# Mutating a nanobody against YozC

A methionine at the very tip of the chain, with a flexible, sulfur-containing side chain, marks the site on YozC, an uncharacterized protein from Bacillus subtilis. The binder is a 118-residue nanobody.

Target sequence: MIHKNWLEKETIKKVKCVQTNAKKYIVNRVLTPGKEYEVKNETEEFLFVVDNTNKVGGYYKEYFEEM

Starting nanobody: EVQLVESGGGLVQPGGSLTLSCAASGSTLGILVMAWYRQAPGKKRELVAGIIRDGLTDYADSVKGRFTISRDNAKNSVYLQMNSLRAEDTAVYYCAVDLLAGPDNEHWGQGTLVTVSS

The predicted pose of the binder on its target:
Amino acid sequence: MIHKNWLEKETIKKVKCVQTNAKKYIVNRVLTPGKEYEVKNETEEFLFVVDNTNKVGGYYKEYFEEM
Amino acid sequence: EVQLVESGGGLVQPGGSLTLSCAASGSTLGILVMAWYRQAPGKKRELVAGIIRDGLTDYADSVKGRFTISRDNAKNSVYLQMNSLRAEDTAVYYCAVDLLAGPDNEHWGQGTLVTVSS
């Protein structure tokens, strides 16, 4: 998938996970509150970060806060 | 479970056009990414084009300006408009999706053959 090819992209910024239970999607298996993540891309609704699986996943921005 | 059904493949002359379609069905899941891949004989499968739920697109350099990806989120469908086709575009084209949230949410279709030949 296109977002999985972004693993080797330059990191745009870092963000901190602040919740995993929002927008009807619980993501606590792949994100941990308090942990920092490297953002590889961003769309209007989503941040694409290197998640706990060491792959790029797309997540709603409300799971995170800016550093 | 998600099922993907591709259609629209066939034989076309160089310079011609085809539209590929892929419909996703099954469990009502949030589909984040829809994409087309292709595999030519003796080559590795390569990304052709992808589209994110909110409309961001990406294309392989070899197809930019000739192919257009689009999606209809209400129908869970993705389309590939292929114009100015060349012999090197001959391949099996695969529809693929990645779902919102969770690990290993990638699903693949069975593929549709596109042959570009005189």
């Amino acid at each position: 998938m296109i977002h999985k090819n972004w693993l080797e992209k330059e990191t745009i910024k870092k963000v901190k996970c602040v919740q995993t239970n929002a927008k009807k999607y619980i993501v606590n298996r792949v994100l941990t509150p308090g942990k920092e993540y490297e953002v590889k891309n961003e769309t209007e609704e989503f941040l694409f970060v290197v998640d706990n699986t060491n792959k790029v996943g797309g997540y709603y921005k409300e799971y995170f806060e800016e550093m | 479970e998600v099922q993907l059904v591709e259609s629209g493949g066939g034989l076309v002359q160089p310079g011609g056009s085809l539209t590929l379609s892929c419909a996703a069905s099954g469990s009502t899941l949030g589909i984040l990414v829809m994409a087309w891949y292709r595999q030519a004989p003796g080559k590795k499968r390569e990304l052709v084009a992808g589209i994110i739920r909110d409309g961001l697109t990406d294309y392989a350099d070899s197809v930019k300006g000739r192919f257009t990806i689009s999606r209809d989120n209400a129908k869970n469908s993705v389309y590939l408009q292929m114009n100015s086709l060349r012999a090197e575009d001959t391949a099996v084209y695969y529809c693929a999706v990645d779902l919102l949230a969770g690990p290993d949410n990638e699903h693949w279709g069975q593929g549709t053959l596109v042959t570009v030949s005189s």

Structures and outcomes alike are computed here, and none comes from an assay. Numbering is sequential along each chain, with no antibody scheme. Every mutation is in the nanobody, and each mutant is built on and compared with the incumbent, the best design so far.

## p.Leu32Ile/p.Ala96Phe

Is this pair predicted to harm or help the complex?

Result: Harm it, so the starting design stays. Originally, Leu32 in CDR1 rests against target Phe46, Phe48 and Gly58, and Ala96 in CDR3 meets target Met1. The mutant cannot be placed reliably on YozC. Altered branching at 32 or crowding at 96 could be responsible, but the two cannot be separated.

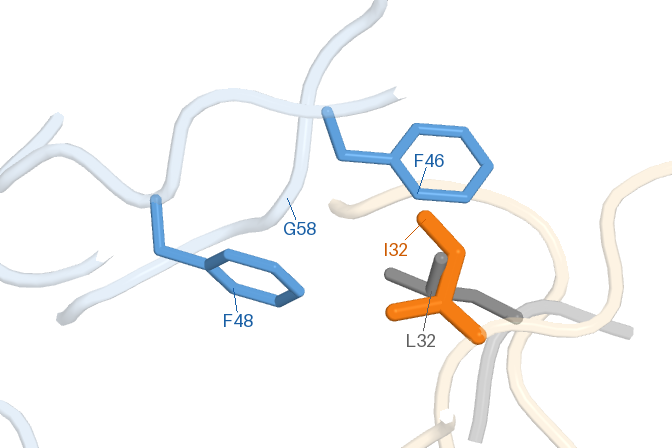
The p.Leu32Ile site, with the old side chain gray, the new one orange, and target Phe46, Phe48 and Gly58 blue. Here and below, any dashes link polar atoms that lie close in one sampled model; the description keeps to bonds found in a majority of the models.

## p.Asp58Glu

Is this mutant modelled to bind less or more avidly than the incumbent?

Result: More avidly, and it becomes the incumbent. Asp58 in CDR2 lies against target Ile2. Glutamate keeps that contact and adds a hydrogen bond to target Trp6. The charge is unchanged, so the likely benefit is reach: one extra methylene lets the carboxylate meet the tryptophan.

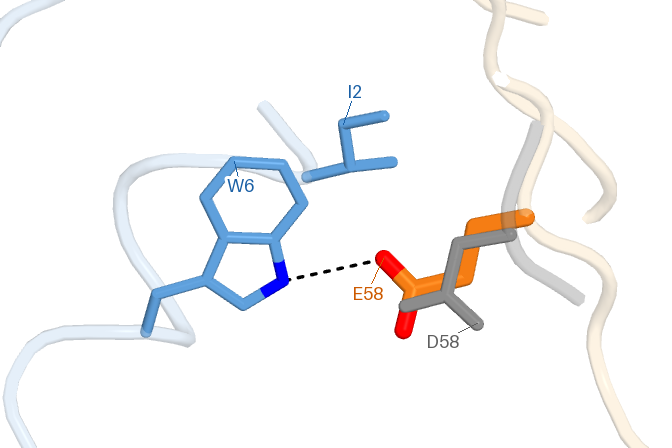
The p.Asp58Glu site beside target Ile2 and Trp6.

## p.Ala101Gly

What would you expect this mutation to do to binding strength, if anything?

Result: Probably nothing, by prediction, and Ala101 stays. This CDR3 alanine only grazes target Tyr25 and Val27, and glycine brushes target Val27 and Val30. The methyl group apparently contributes little.

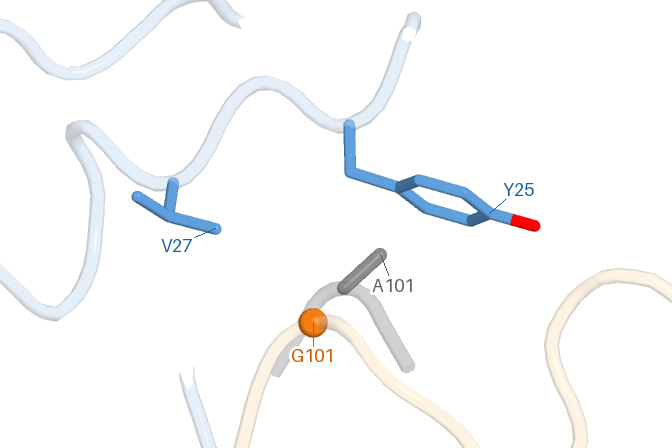
The p.Ala101Gly site with target Tyr25 and Val27.

## p.Leu29Tyr/p.Glu58Val

Is this pair harmful or helpful to the modelled complex?

Result: Neither; it is roughly neutral and is not kept. In CDR1, Tyr29 leans on target Tyr25 as leucine does and gains a backbone hydrogen bond to it, while binder Gly30 loses its own. Val58 gives up the hydrogen bond to target Trp6 and scarcely reaches target Ile2. A gain may offset a loss, but neither mutation is tested alone.

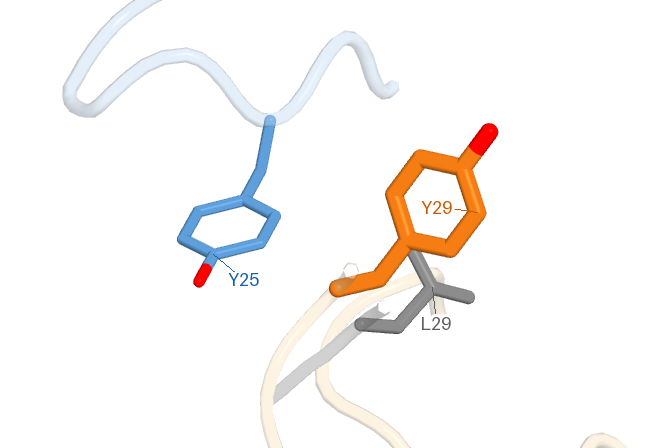
The p.Leu29Tyr site against target Tyr25.

## p.Ala96Leu

Does this mutant bind less or more avidly in the prediction?

Result: About equally, so Ala96 stays. Leucine turns a glancing contact with target Met1 into real packing, but binder Val33 and Ala35 lose touch with that methionine. The larger side chain seems to redistribute packing without adding much.

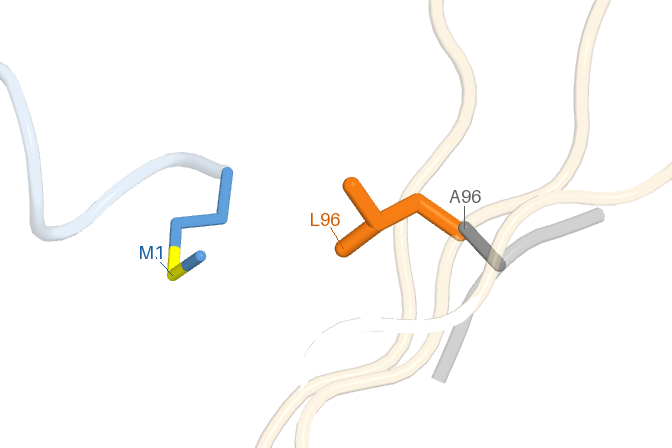
The p.Ala96Leu site next to target Met1.

## p.Leu100Val

What effect on binding strength would you expect here?

Result: Probably weaker binding, by prediction, so Leu100 stays. This CDR3 leucine nestles among three target aromatics, Tyr25, Phe46 and Tyr60. With valine, no dependable arrangement of the complex emerges. A shorter side chain that branches beside the backbone may be unable to span the three rings.

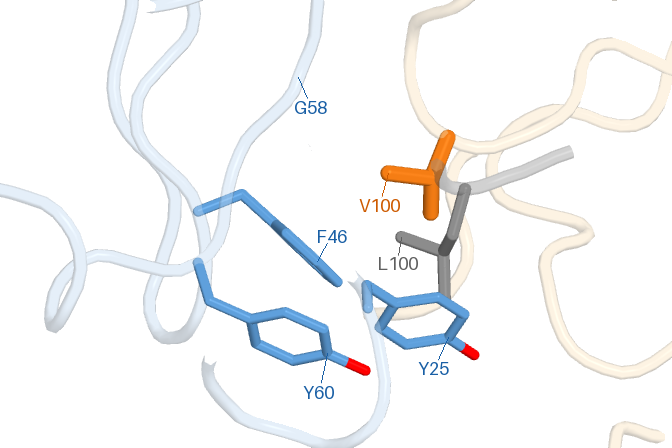
The p.Leu100Val site with target Tyr25, Phe46, Gly58 and Tyr60.

## p.Asp104Trp

Does this mutation harm or help the computed complex?

Result: It harms it, and Asp104 stays. The CDR3 aspartate forms a salt bridge with target Lys55. Tryptophan lies against that lysine but cannot pair with its charge, and the new packing appears to be a poor substitute.

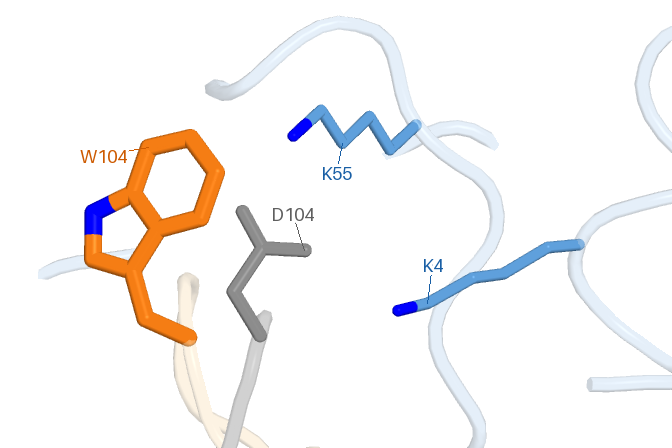
The p.Asp104Trp site with target Lys4 and Lys55.

## p.Leu100Phe

Is this mutant predicted to hold YozC less or more avidly than the incumbent?

Result: About equally, and it is not adopted. Phenylalanine touches target Tyr25, Phe46 and Tyr60, just as leucine does. This aromatic patch seems to accept a larger hydrophobic side chain with enough reach, though the ring brings no evident advantage.

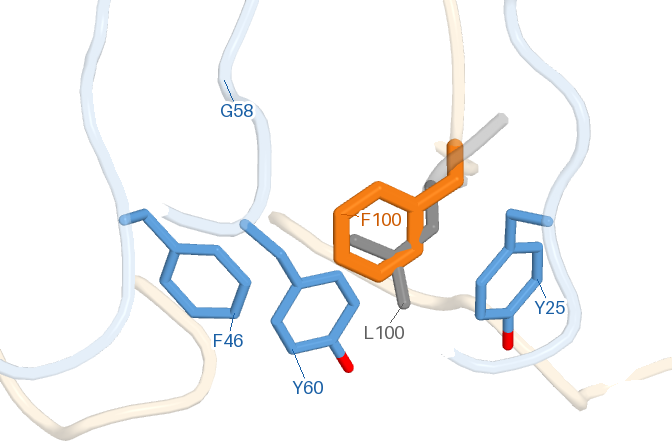
The p.Leu100Phe site with target Tyr25, Phe46, Gly58 and Tyr60.

## p.Asp98Gly

How, if at all, would you expect binding strength to change?

Result: It is predicted to fall, so Asp98 stays. This CDR3 aspartate sits against target Met1 and His3 and hydrogen-bonds to the histidine. Glycine retains only a faint contact with the methionine. Losing a polar anchor probably explains the decline, and a looser backbone may contribute.

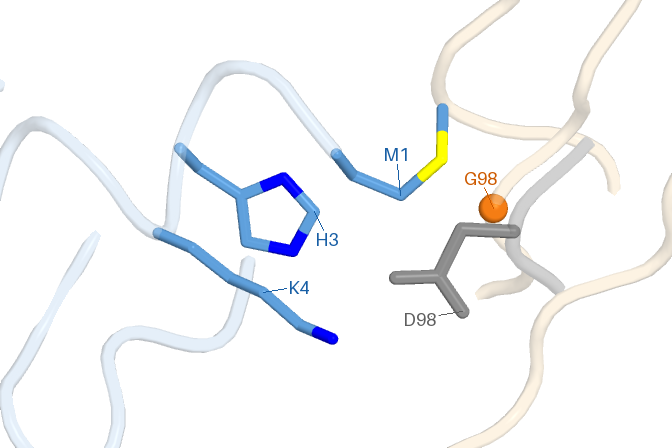
The p.Asp98Gly site with target Met1, His3 and Lys4.

## p.Pro103Ala

Is this mutation harmful or helpful to the predicted complex?

Result: Neither, and Pro103 stays. The CDR3 proline touches target Val30, whereas alanine finds no lasting partner. Neighboring binder Gly102 gains a backbone hydrogen bond to target Tyr59. That bond may compensate, or the proline contact may simply matter little.

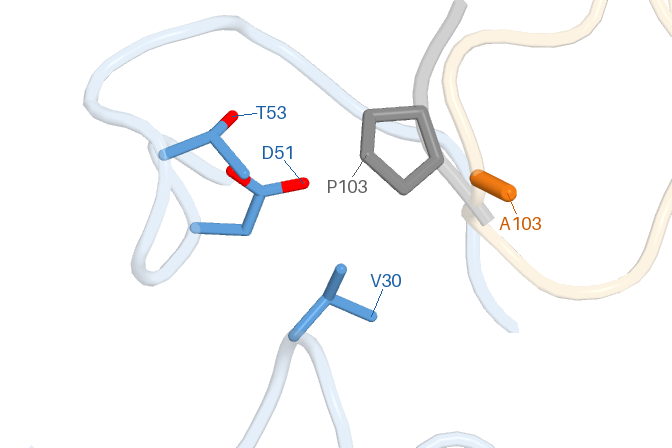
The p.Pro103Ala site with target Val30, Asp51 and Thr53.

## p.Ile52Leu

Does the modelled mutant bind less or more avidly than the incumbent?

Result: Less avidly, so it is dropped. Ile52 in CDR2 contacts target Ile2 and Phe48, and the leucine mutant yields no trustworthy placement. These side chains are the same size and similarly hydrophobic, which points to shape: leucine branches one carbon farther from the backbone.

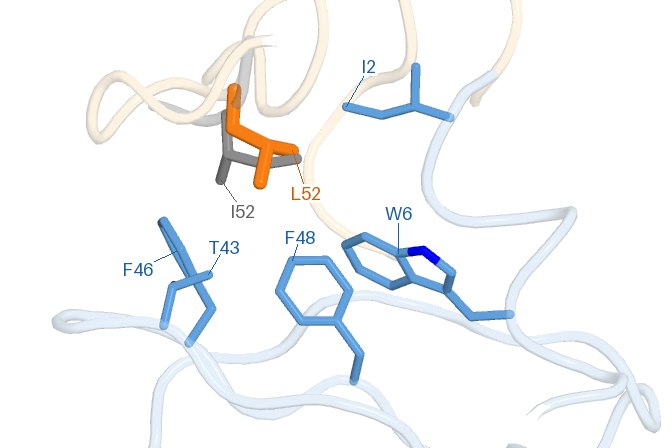
The p.Ile52Leu site with target Ile2, Trp6, Thr43, Phe46 and Phe48.

## p.Arg53Tyr

What should this mutation do to predicted binding strength?

Result: Probably nothing, and Arg53 stays. Both arginine and tyrosine at this CDR2 position rest on target Phe46. Each offers a broad, flat group, so surface contact may count for more here than positive charge.

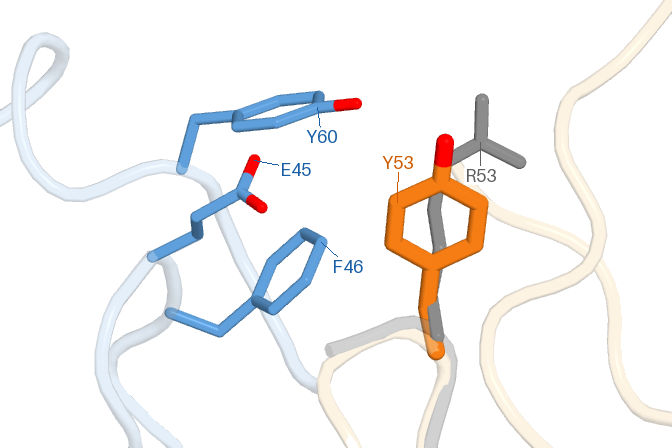
The p.Arg53Tyr site with target Glu45, Phe46 and Tyr60.

## p.Ile52Val

Is this mutation computed to harm or help the complex?

Result: Help it, making a new incumbent. Valine keeps the contact with target Phe48 and loses the one with target Ile2, while binder Asp54 gains packing against target Thr43. The contacts alone do not clearly explain the gain. Valine shares isoleucine's branching at the beta carbon, which leucine lacks, and its smaller size may let CDR2 settle better.

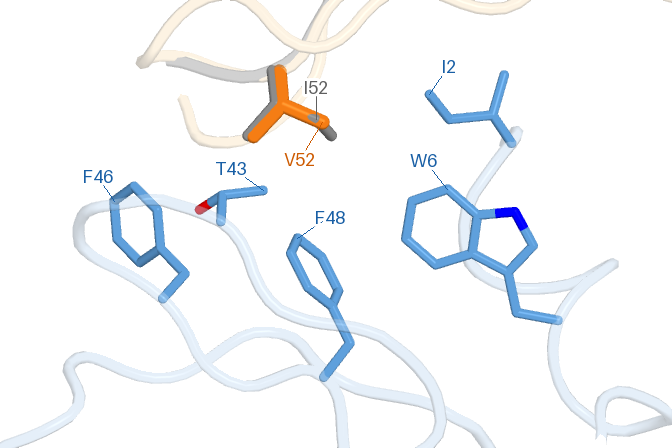
The p.Ile52Val site with target Ile2, Trp6, Thr43, Phe46 and Phe48.

## p.Val33Leu/p.Leu100Ile

Is this double mutant expected to bind less or more avidly?

Result: Less avidly, and neither mutation is kept. In CDR1, Leu33 retains target Ile2 and His3 but loses Met1. Ile100 retains target Tyr25 and Tyr60 but loses Phe46. The salt bridge from binder Asp104 to target Lys55 also disappears. A poor fit for beta branching at 100 would agree with the valine mutant there, but the blame cannot be assigned to one mutation.

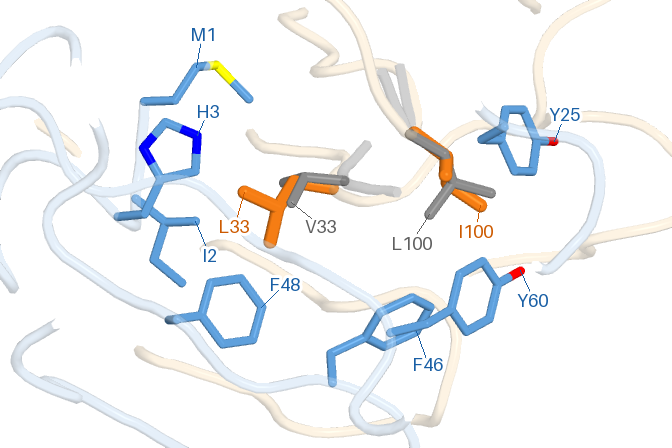
The p.Val33Leu/p.Leu100Ile sites with target Met1, Ile2, His3, Tyr25, Phe46, Phe48 and Tyr60.

## p.Gly30Asp/p.Ala101Gly

What would you expect this pair to do to binding strength, if anything?

Result: Probably strengthen it, by prediction, and both mutations are kept. Gly30 in CDR1 offers only a backbone hydrogen bond to target Tyr25. Aspartate preserves it, adds packing and another hydrogen bond to that tyrosine, and forms a salt bridge with target Lys24. Ala101 has no stable contact in the incumbent, and Gly101 merely skims target Val27. Binder Val52 also picks up target Phe46. Since p.Ala101Gly alone is neutral in an earlier incumbent, Asp30 probably supplies the gain, although the two could cooperate.

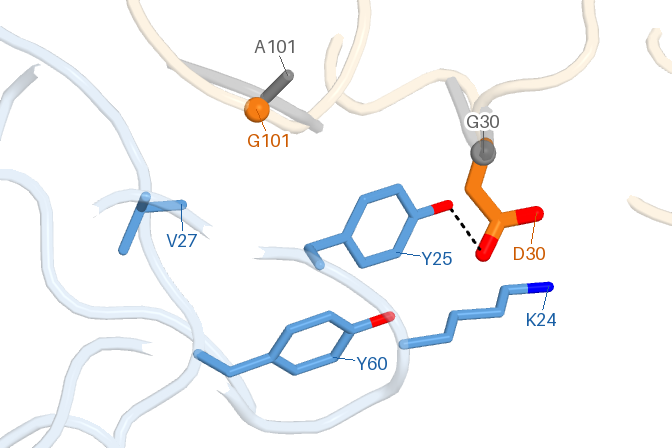
The p.Gly30Asp/p.Ala101Gly sites with target Lys24, Tyr25, Val27 and Tyr60.

## The resulting design

The best design overall carries p.Gly30Asp/p.Ile52Val/p.Asp58Glu/p.Ala101Gly. It is predicted to be far better than the start, and its interface is modelled with moderate confidence.

Final nanobody: EVQLVESGGGLVQPGGSLTLSCAASGSTLDILVMAWYRQAPGKKRELVAGIVRDGLTEYADSVKGRFTISRDNAKNSVYLQMNSLRAEDTAVYYCAVDLLGGPDNEHWGQGTLVTVSS

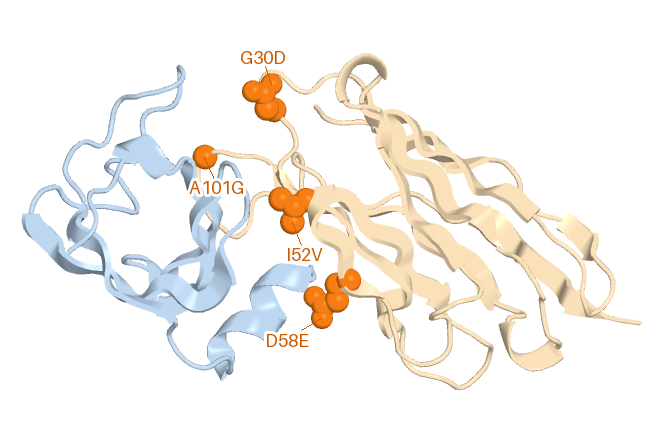
The whole final complex, with YozC pale blue, the nanobody pale orange, and side chains that differ from the start as orange spheres.

## What YozC wants from a binder

The predictions favor well-shaped hydrophobic side chains against the target's aromatics. Binder Leu32 and Val52 cover target Phe46 and Phe48, with small, beta-branched valine the best residue tried at 52. Binder position 100 suits leucine or phenylalanine, which span target Tyr25, Phe46 and Tyr60.

Around this core, they favor acidic side chains that reach a specific partner: binder Asp30 for target Lys24 and Tyr25, binder Glu58 for target Trp6, and binder Asp98 for target His3. Aspartate is also preferred to tryptophan at binder 104, although its salt bridge is absent from the final model. Target Met1 stays in contact with binder Tyr37, Asp98 and Glu106.

The predictions disfavor leucine at binder 52, valine and possibly isoleucine at 100, and glycine at 98, as well as the pair p.Leu32Ile/p.Ala96Phe. Binder positions 53, 96, 101 and 103 tolerate the single substitutions tried, with no clear predicted gain.